The starting design is a 74-residue helical minibinder with no reliably predicted position on its target, a bacterial ChrR-like cupin domain-containing protein. The structures and changes in binding described here all come from computation, not from measurement.

Target sequence: MRWGKDMNEDLEIMIDTKNGEWIDLGLPNSEPGENAMMILRISEENGSYTALIKSKAGTVIPPHTHLGETVVFVLQGDLQYRGGVAYEGGYIYEPAGAVHEATKHDTDTIYFVHVANGAIFMNEDGTEGPTYTWREVKAIVDAHNAAKAEAAA

Starting design: SPLEISAADAAEIARLERKMAEYSAQHREVKKRAEESGSSSDDVERELWSIISSYMVAKFQLMRLLQRILRENQ

This is the structural model for those sequences.
């Protein structure tokens, strides 16, 4: 699978997600494989990323603000927030600046996400918390690949 | 040359690792208390996601620091 190696070409990609790698989301006390992402594409040029997300039943994602539009498509399970519940086949569009309240799942859930410009989490005191942008996603992927390379040596 | 980590960077790594461990323990404790009491309230949910957010802050800070150190040591 080729990924962004030739900076002067627009490359079409095709990915077999059946054999894709799941990378831990970094949530506290998460067992391996329970809360993970499979990165499909990261664009440094426009700052977007596309992924599959796997979330264990009972997982809560803290509130955050989307810095660009976000598209979600639920493949399995349920994705719950103030706007309602999306089940398998559910489509969610969130515009730039949308405040995403805490997300919950009653069942093990898998969903597709396209994030145009990442998100920023807010601390309880209203100050800006961590960002989750293409840079954070790339850092996670790079750490995963480095660890895999070490184990294979 | 071998990986070099300044005293300041080593201290910051240790600080962030301690923070992550503290938040993980808090997360386990809150979940355990909720399960034992049979209580599931908005206050419990707020406490849990507050702890998760704090853990994420520390984790991303540590990850960025480690990647900077590796980049500087080639």
């Amino acid at each position: 699978m080729r990924w962004g190696k030739d900076m002067n070409e627009d490359l079409e990609i095709m990915i077999d997600t059946k054999n894709g790698e799941w990378i831990d989301l970094g949530l506290p006390n998460s067992e391996p494989g329970e809360n993970a992402m499979m990165i499909l594409r990261i664009s440094e040029e426009n700052g977007s990323y596309t992924a599959l997300i796997k979330s264990k039943a009972g997982t809560v994602i803290p509130p955050h603000t989307h810095l660009g539009e976000t598209v979600v498509f639920v493949l399995q399970g349920d994705l719950q927030y103030r706007g309602g519940v999306a089940y398998e086949g559910g489509y969610i569009y969130e515009p730039a600046g949308a405040v995403h309240e805490a997300t919950k799942h009653d069942t093990d859930t898998i969903y597709f996400v396209h994030v145009a410009n990442g998100a920023i989490f807010m601390n309880e005191d209203g100050t800006e918390g961590p960002t989750y942008t293409w840079r954070e996603v790339k850092a996670i992927v790079d750490a995963h690949n480095a660890a895999k390379a070490e184990a294979a040596a | 040359s071998p990986l070099e980590i300044s005293a300041a960077d080593a201290a910051e790594i240790a600080r962030l690792e301690r923070k992550m461990a503290e938040y993980s323990a808090q997360h386990r404790e809150v979940k355990k208390r909720a399960e034992e009491s049979g209580s599931s309230s908005d206050d419990v949910e707020r406490e849990l996601w507050s702890i998760i957010s704090s853990y994420m802050v520390a984790k991303f800070q540590l990850m960025r620091l480690l990647q900077r150190i590796l980049r500087e040591n080639q």

Each mutant is made from the parent sequence, meaning the best design so far, and is compared with it. Mutations are always in the binder.

Q67->R puts a long, positive side chain in place of a neutral amide on the binder's second helix, where Q67 has no defined contacts. This mutant is predicted to bind more weakly than the parent sequence. Its placement is just as uncertain, so the structure offers no explanation.

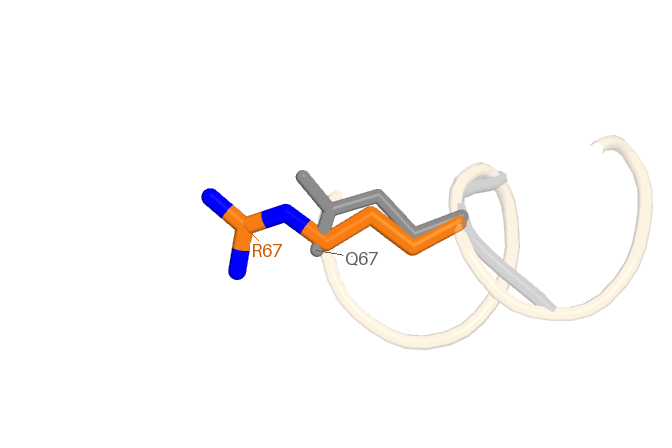
Q67->R, with no target residue close enough to draw; close-ups show the old side chain in gray, the new one in orange and target residues in blue. These views use one predicted model apiece and draw its polar contacts as dashes; a bond that most other predictions lack is treated as absent in the text.

I52->L moves the branch point of a hydrophobic side chain on the same helix, again with no known target partner. With leucine installed, the design is expected to be an inferior binder. It still lacks a settled position, and the cause is unclear.

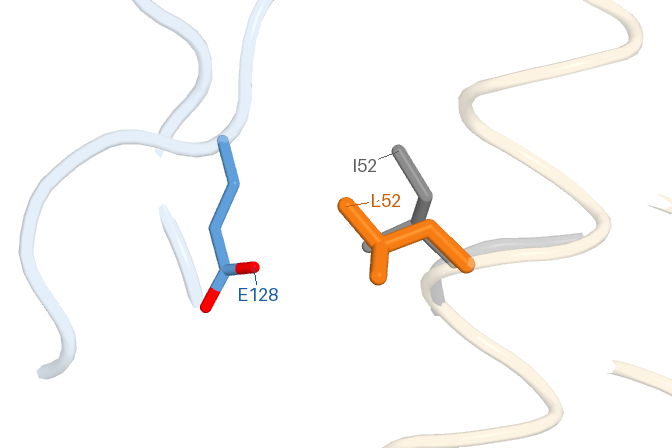
I52->L near target E128, with the old binder overlaid on the new pose.

H27->N trades a ring for a smaller amide on the first helix, where the histidine's contacts cannot yet be assigned. This variant is modelled to bind the target worse. No dependable interface emerges to show why.

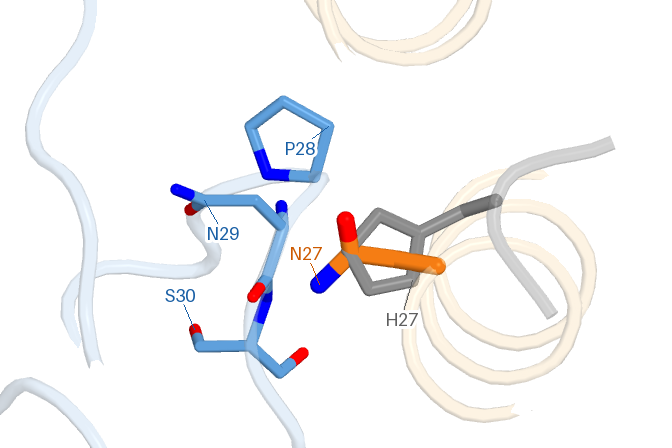
H27->N beside target P28, N29 and S30.

W49->D replaces a large aromatic on the second helix, also without established contacts, with a small acid. Predicted binding falls. The complex remains poorly defined, so the loss of hydrophobic surface is only a possible cause.

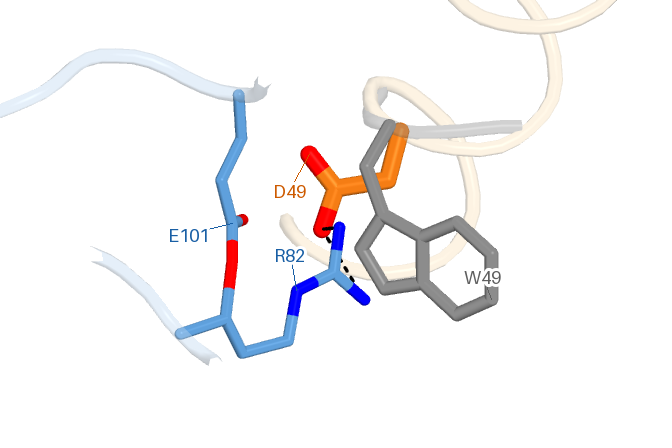
W49->D near target R82 and E101, with the old binder overlaid on the new pose.

S53->I swaps a small polar residue with no assigned partner, midway along the second helix, for a branched hydrophobic one. The mutant outperforms the parent sequence in the prediction by a wide margin. The binder now takes up a well-defined position, with I53 nestled against target P62, F121 and P130. Isoleucine probably anchors the helix by covering a nonpolar patch that suits serine poorly. S53->I is carried forward.

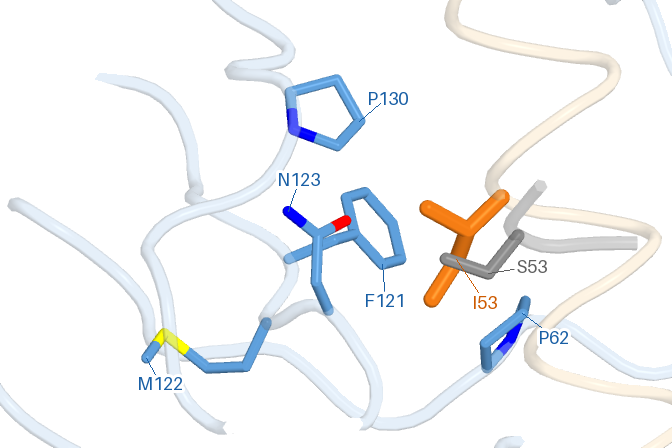
S53->I among target P62, F121, M122, N123 and P130.

F60->Y adds a hydroxyl to a second-helix ring that lies against target Y132 and E136. The model estimates that this greatly diminishes binding. The binder's placement becomes uncertain again, perhaps because the site has no room for the hydroxyl or buries it without a hydrogen-bond partner.

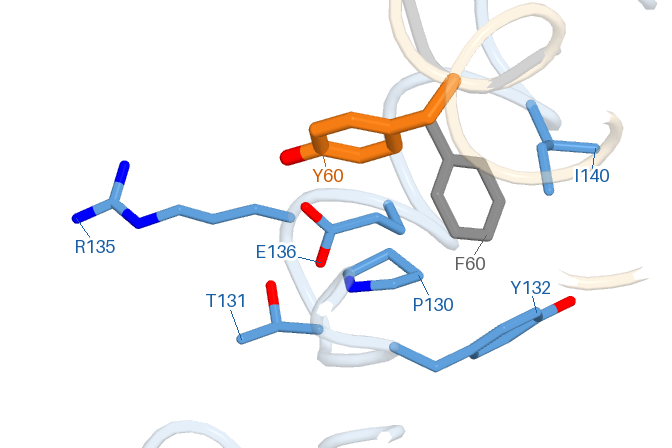
F60->Y overlaid on the parent's pose, near target P130, Y132, E136 and I140.

L70->I reshapes a side chain near the end of the second helix that rests on target A146. This mutant is predicted to bind more strongly than the parent sequence. I70 keeps that contact and also reaches target D142, while the backbone of binder L3 gains a hydrogen bond to target E150. Branching closer to the backbone may fit the target's helix better, though the distant change could also contribute. L70->I joins the parent sequence.

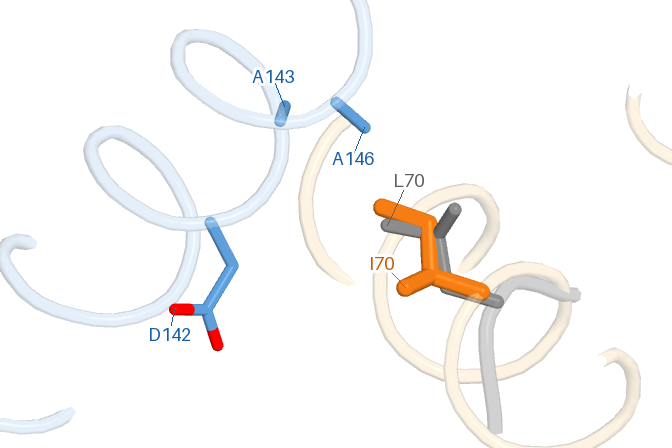
L70->I beside target D142, A143 and A146.

H27->A removes a ring that, in the current complex, sits against target P28 and hydrogen-bonds to target N29. With alanine installed, the design is expected to be a far poorer binder. It no longer docks in a dependable way. A methyl group can neither cover the proline as a ring does nor form a hydrogen bond, which likely loosens the first helix from this target loop.

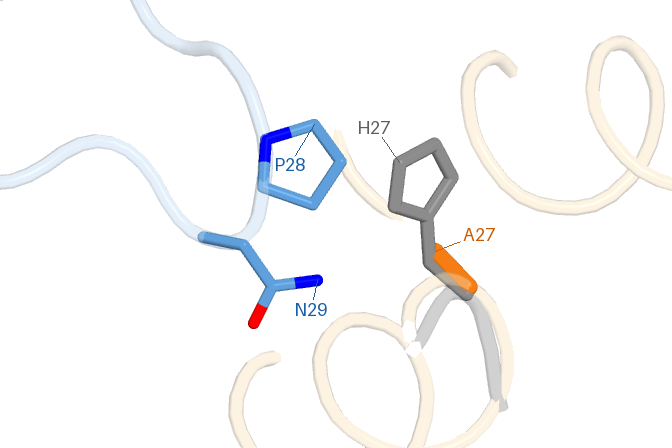
H27->A overlaid on the parent's pose, next to target P28 and N29.

S50->I enlarges a second-helix residue that only grazes target E124. This variant is modelled to bind the target much worse, and its position is no longer well defined. The same substitution that helped at binder position 53 here lands near a charged loop residue, where extra bulk may crowd the carboxylate or shield it from water.

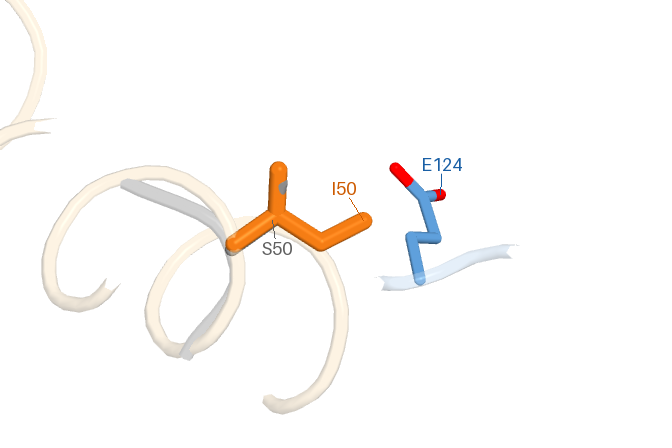
S50->I overlaid on the parent's pose, next to target E124.

R64->H shortens a second-helix side chain that forms a salt bridge with target E136. Predicted binding rises. H64 hydrogen-bonds to E136 and lies against target R135, E136 and A139, while the bond from binder L3 to target E150 disappears. The compact ring may gain more from close packing than it loses with the salt bridge, and it avoids putting a full positive charge beside R135. R64->H is kept.

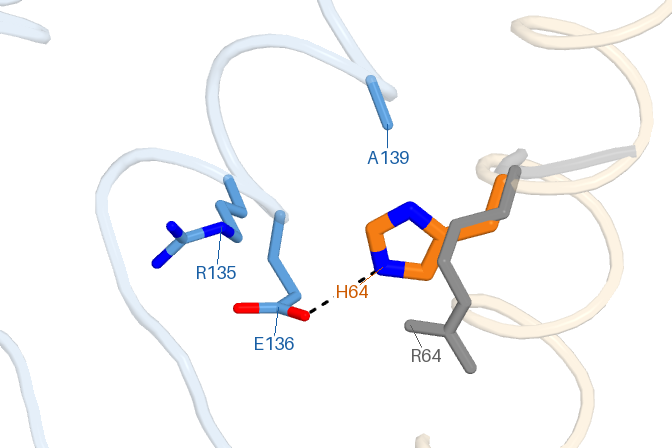
R64->H against target R135, E136 and A139.

K59->F puts an aromatic ring in place of a second-helix lysine that pairs with the charge of target D24 and touches target G26. The mutant is predicted to underperform the parent sequence badly. The complex loses its clear arrangement, plausibly because a rigid, nonpolar ring offers nothing to this acidic loop.

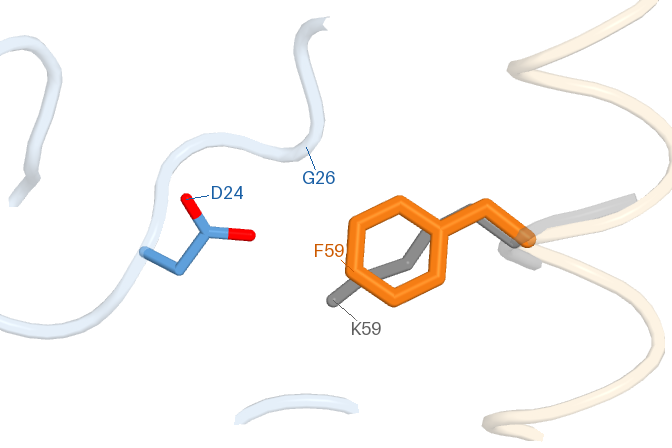
K59->F overlaid on the parent's pose, near target D24 and G26.

H27->R lengthens the residue that contacts target P28 and N29 and makes it positive. The model estimates that binding stays about the same. R27 still covers P28 but hydrogen-bonds to target S30 instead, and binder S24 and R28 lose their hold on N29. Elsewhere, binder S41 gains a hydrogen bond to target K104, binder W49 gains one to the backbone of target M122, and binder E45 meets target A102. These changes seem to cancel. Since asparagine and alanine both fared worse, the position may need size as well as hydrogen bonding. The parent sequence keeps H27.

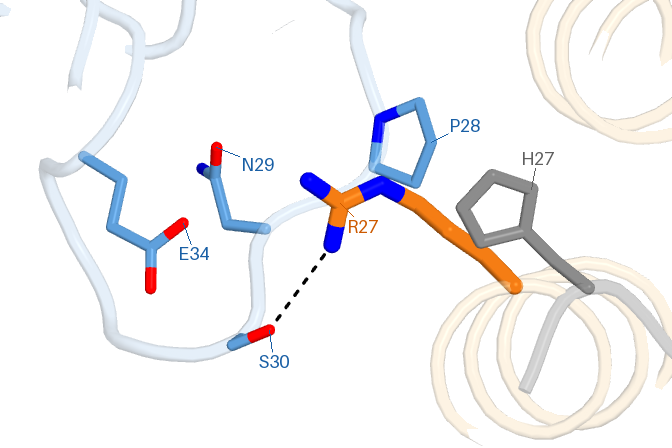
H27->R beside target P28, N29, S30 and E34.

Q67->A trims a glutamine that now lies along target A139 and D142 and hydrogen-bonds to D142. This mutant is predicted to bind more weakly than the parent sequence. A67 touches only A139. Binder I70 picks up contact with D142, but binder M56 leaves target Y132 and the salt bridge from binder K59 to target D24 breaks. Losing the amide probably costs both a local bond and some precision in how the helix sits.

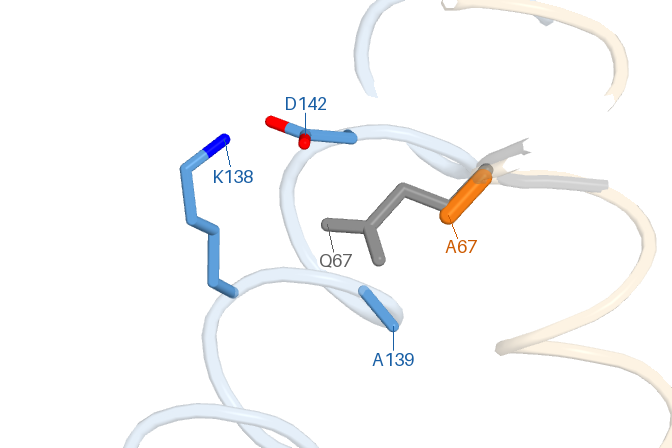
Q67->A near target K138, A139 and D142.

Q67->N keeps the amide that bonds to target D142 but shortens its reach by one carbon. With asparagine installed, the design is expected to be a much weaker binder. N67 still touches D142, but its hydrogen bond goes to the backbone of target A139. Binder F60 shifts from target P130 toward I140, and binder H64 loses its packing against target R135 and E136. The shorter amide may pull the helix out of place, which would explain why it costs more than alanine. With arginine also disfavored earlier, glutamine's length and neutral amide appear to matter together.

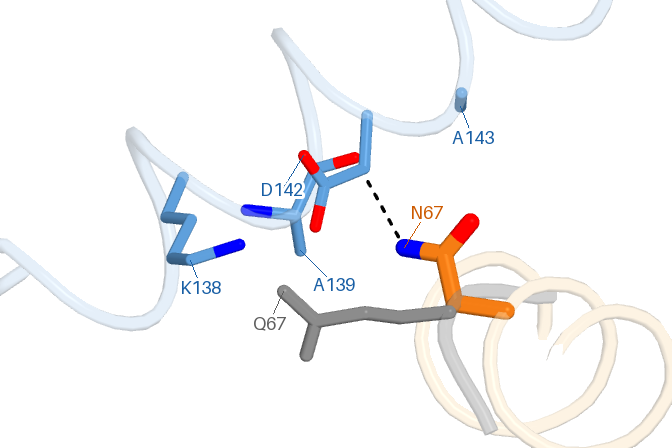
Q67->N near target K138, A139, D142 and A143.

K59->R keeps the positive charge at the position that meets target D24 and G26. This variant is modelled to bind the target about as well as the parent sequence. In place of the salt bridge, R59 hydrogen-bonds to the backbone of target D24 and L25, and it leans on target G26 and I140. Either long, basic side chain seems able to engage the loop. The parent sequence retains lysine.

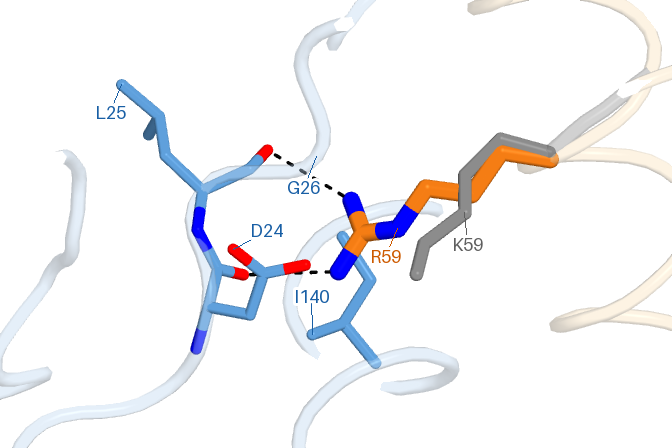
K59->R among target D24, L25, G26 and I140.

K59->L replaces the lysine that engages target D24 and G26 with a shorter, uncharged side chain. Predicted binding falls sharply. L59 merely brushes target L25, and binder S24, H27 and R28 all lose their hydrogen bonds to target N29. Together with the phenylalanine and arginine results, this suggests that a basic side chain here helps hold the whole loop against the binder.

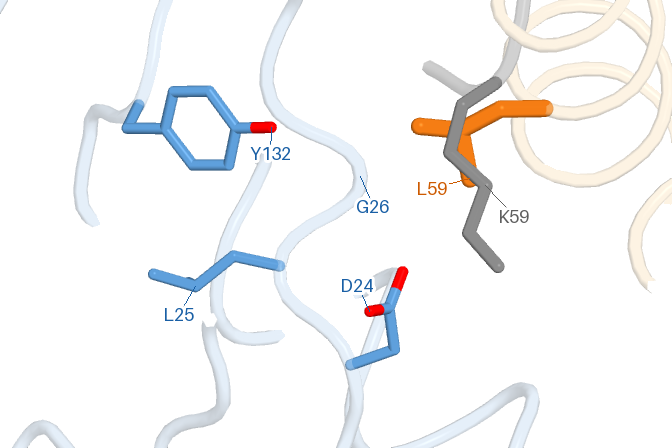
K59->L near target D24, L25, G26 and Y132.

The best design overall carries S53->I + R64->H + L70->I. It is predicted to bind far better than the starting design, with a well-defined interface.

Final design: SPLEISAADAAEIARLERKMAEYSAQHREVKKRAEESGSSSDDVERELWSIIISYMVAKFQLMHLLQRIIRENQ

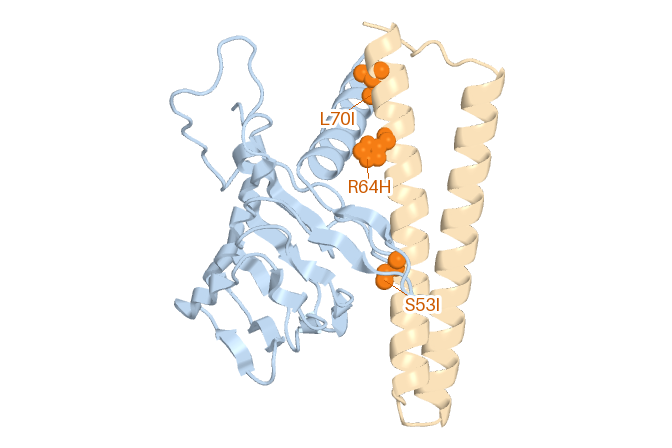
The whole final complex, with the target in pale blue, the binder in pale orange and the side chains that differ from the start as orange spheres.

On this target, the predictions favor a long helix with a hydrophobic face laid over target P62, F121, P130 and Y132. Isoleucine at binder position 53 is the decisive anchor, and position 60 prefers phenylalanine to tyrosine. Binder W49, I52, Y55, M56 and V57 fill out this face, with a salt bridge from binder E45 to target K104 at its edge, although their individual contributions in the docked complex are untested.

Along the target's helix from R135 to A146, the predictions favor close fit: histidine at binder position 64, glutamine at 67 and isoleucine at 70, with binder M63 and L66 covering the surface between them. The target loop around D24 to N29 calls for polar partners with reach, namely lysine or arginine at binder position 59 and histidine or arginine at 27.

The changes that most weaken predicted binding, and so the ones to avoid, are a hydrophobic residue at binder position 59, added nonpolar bulk at 50, a ring hydroxyl at 60, and shortened side chains at 27 and 67.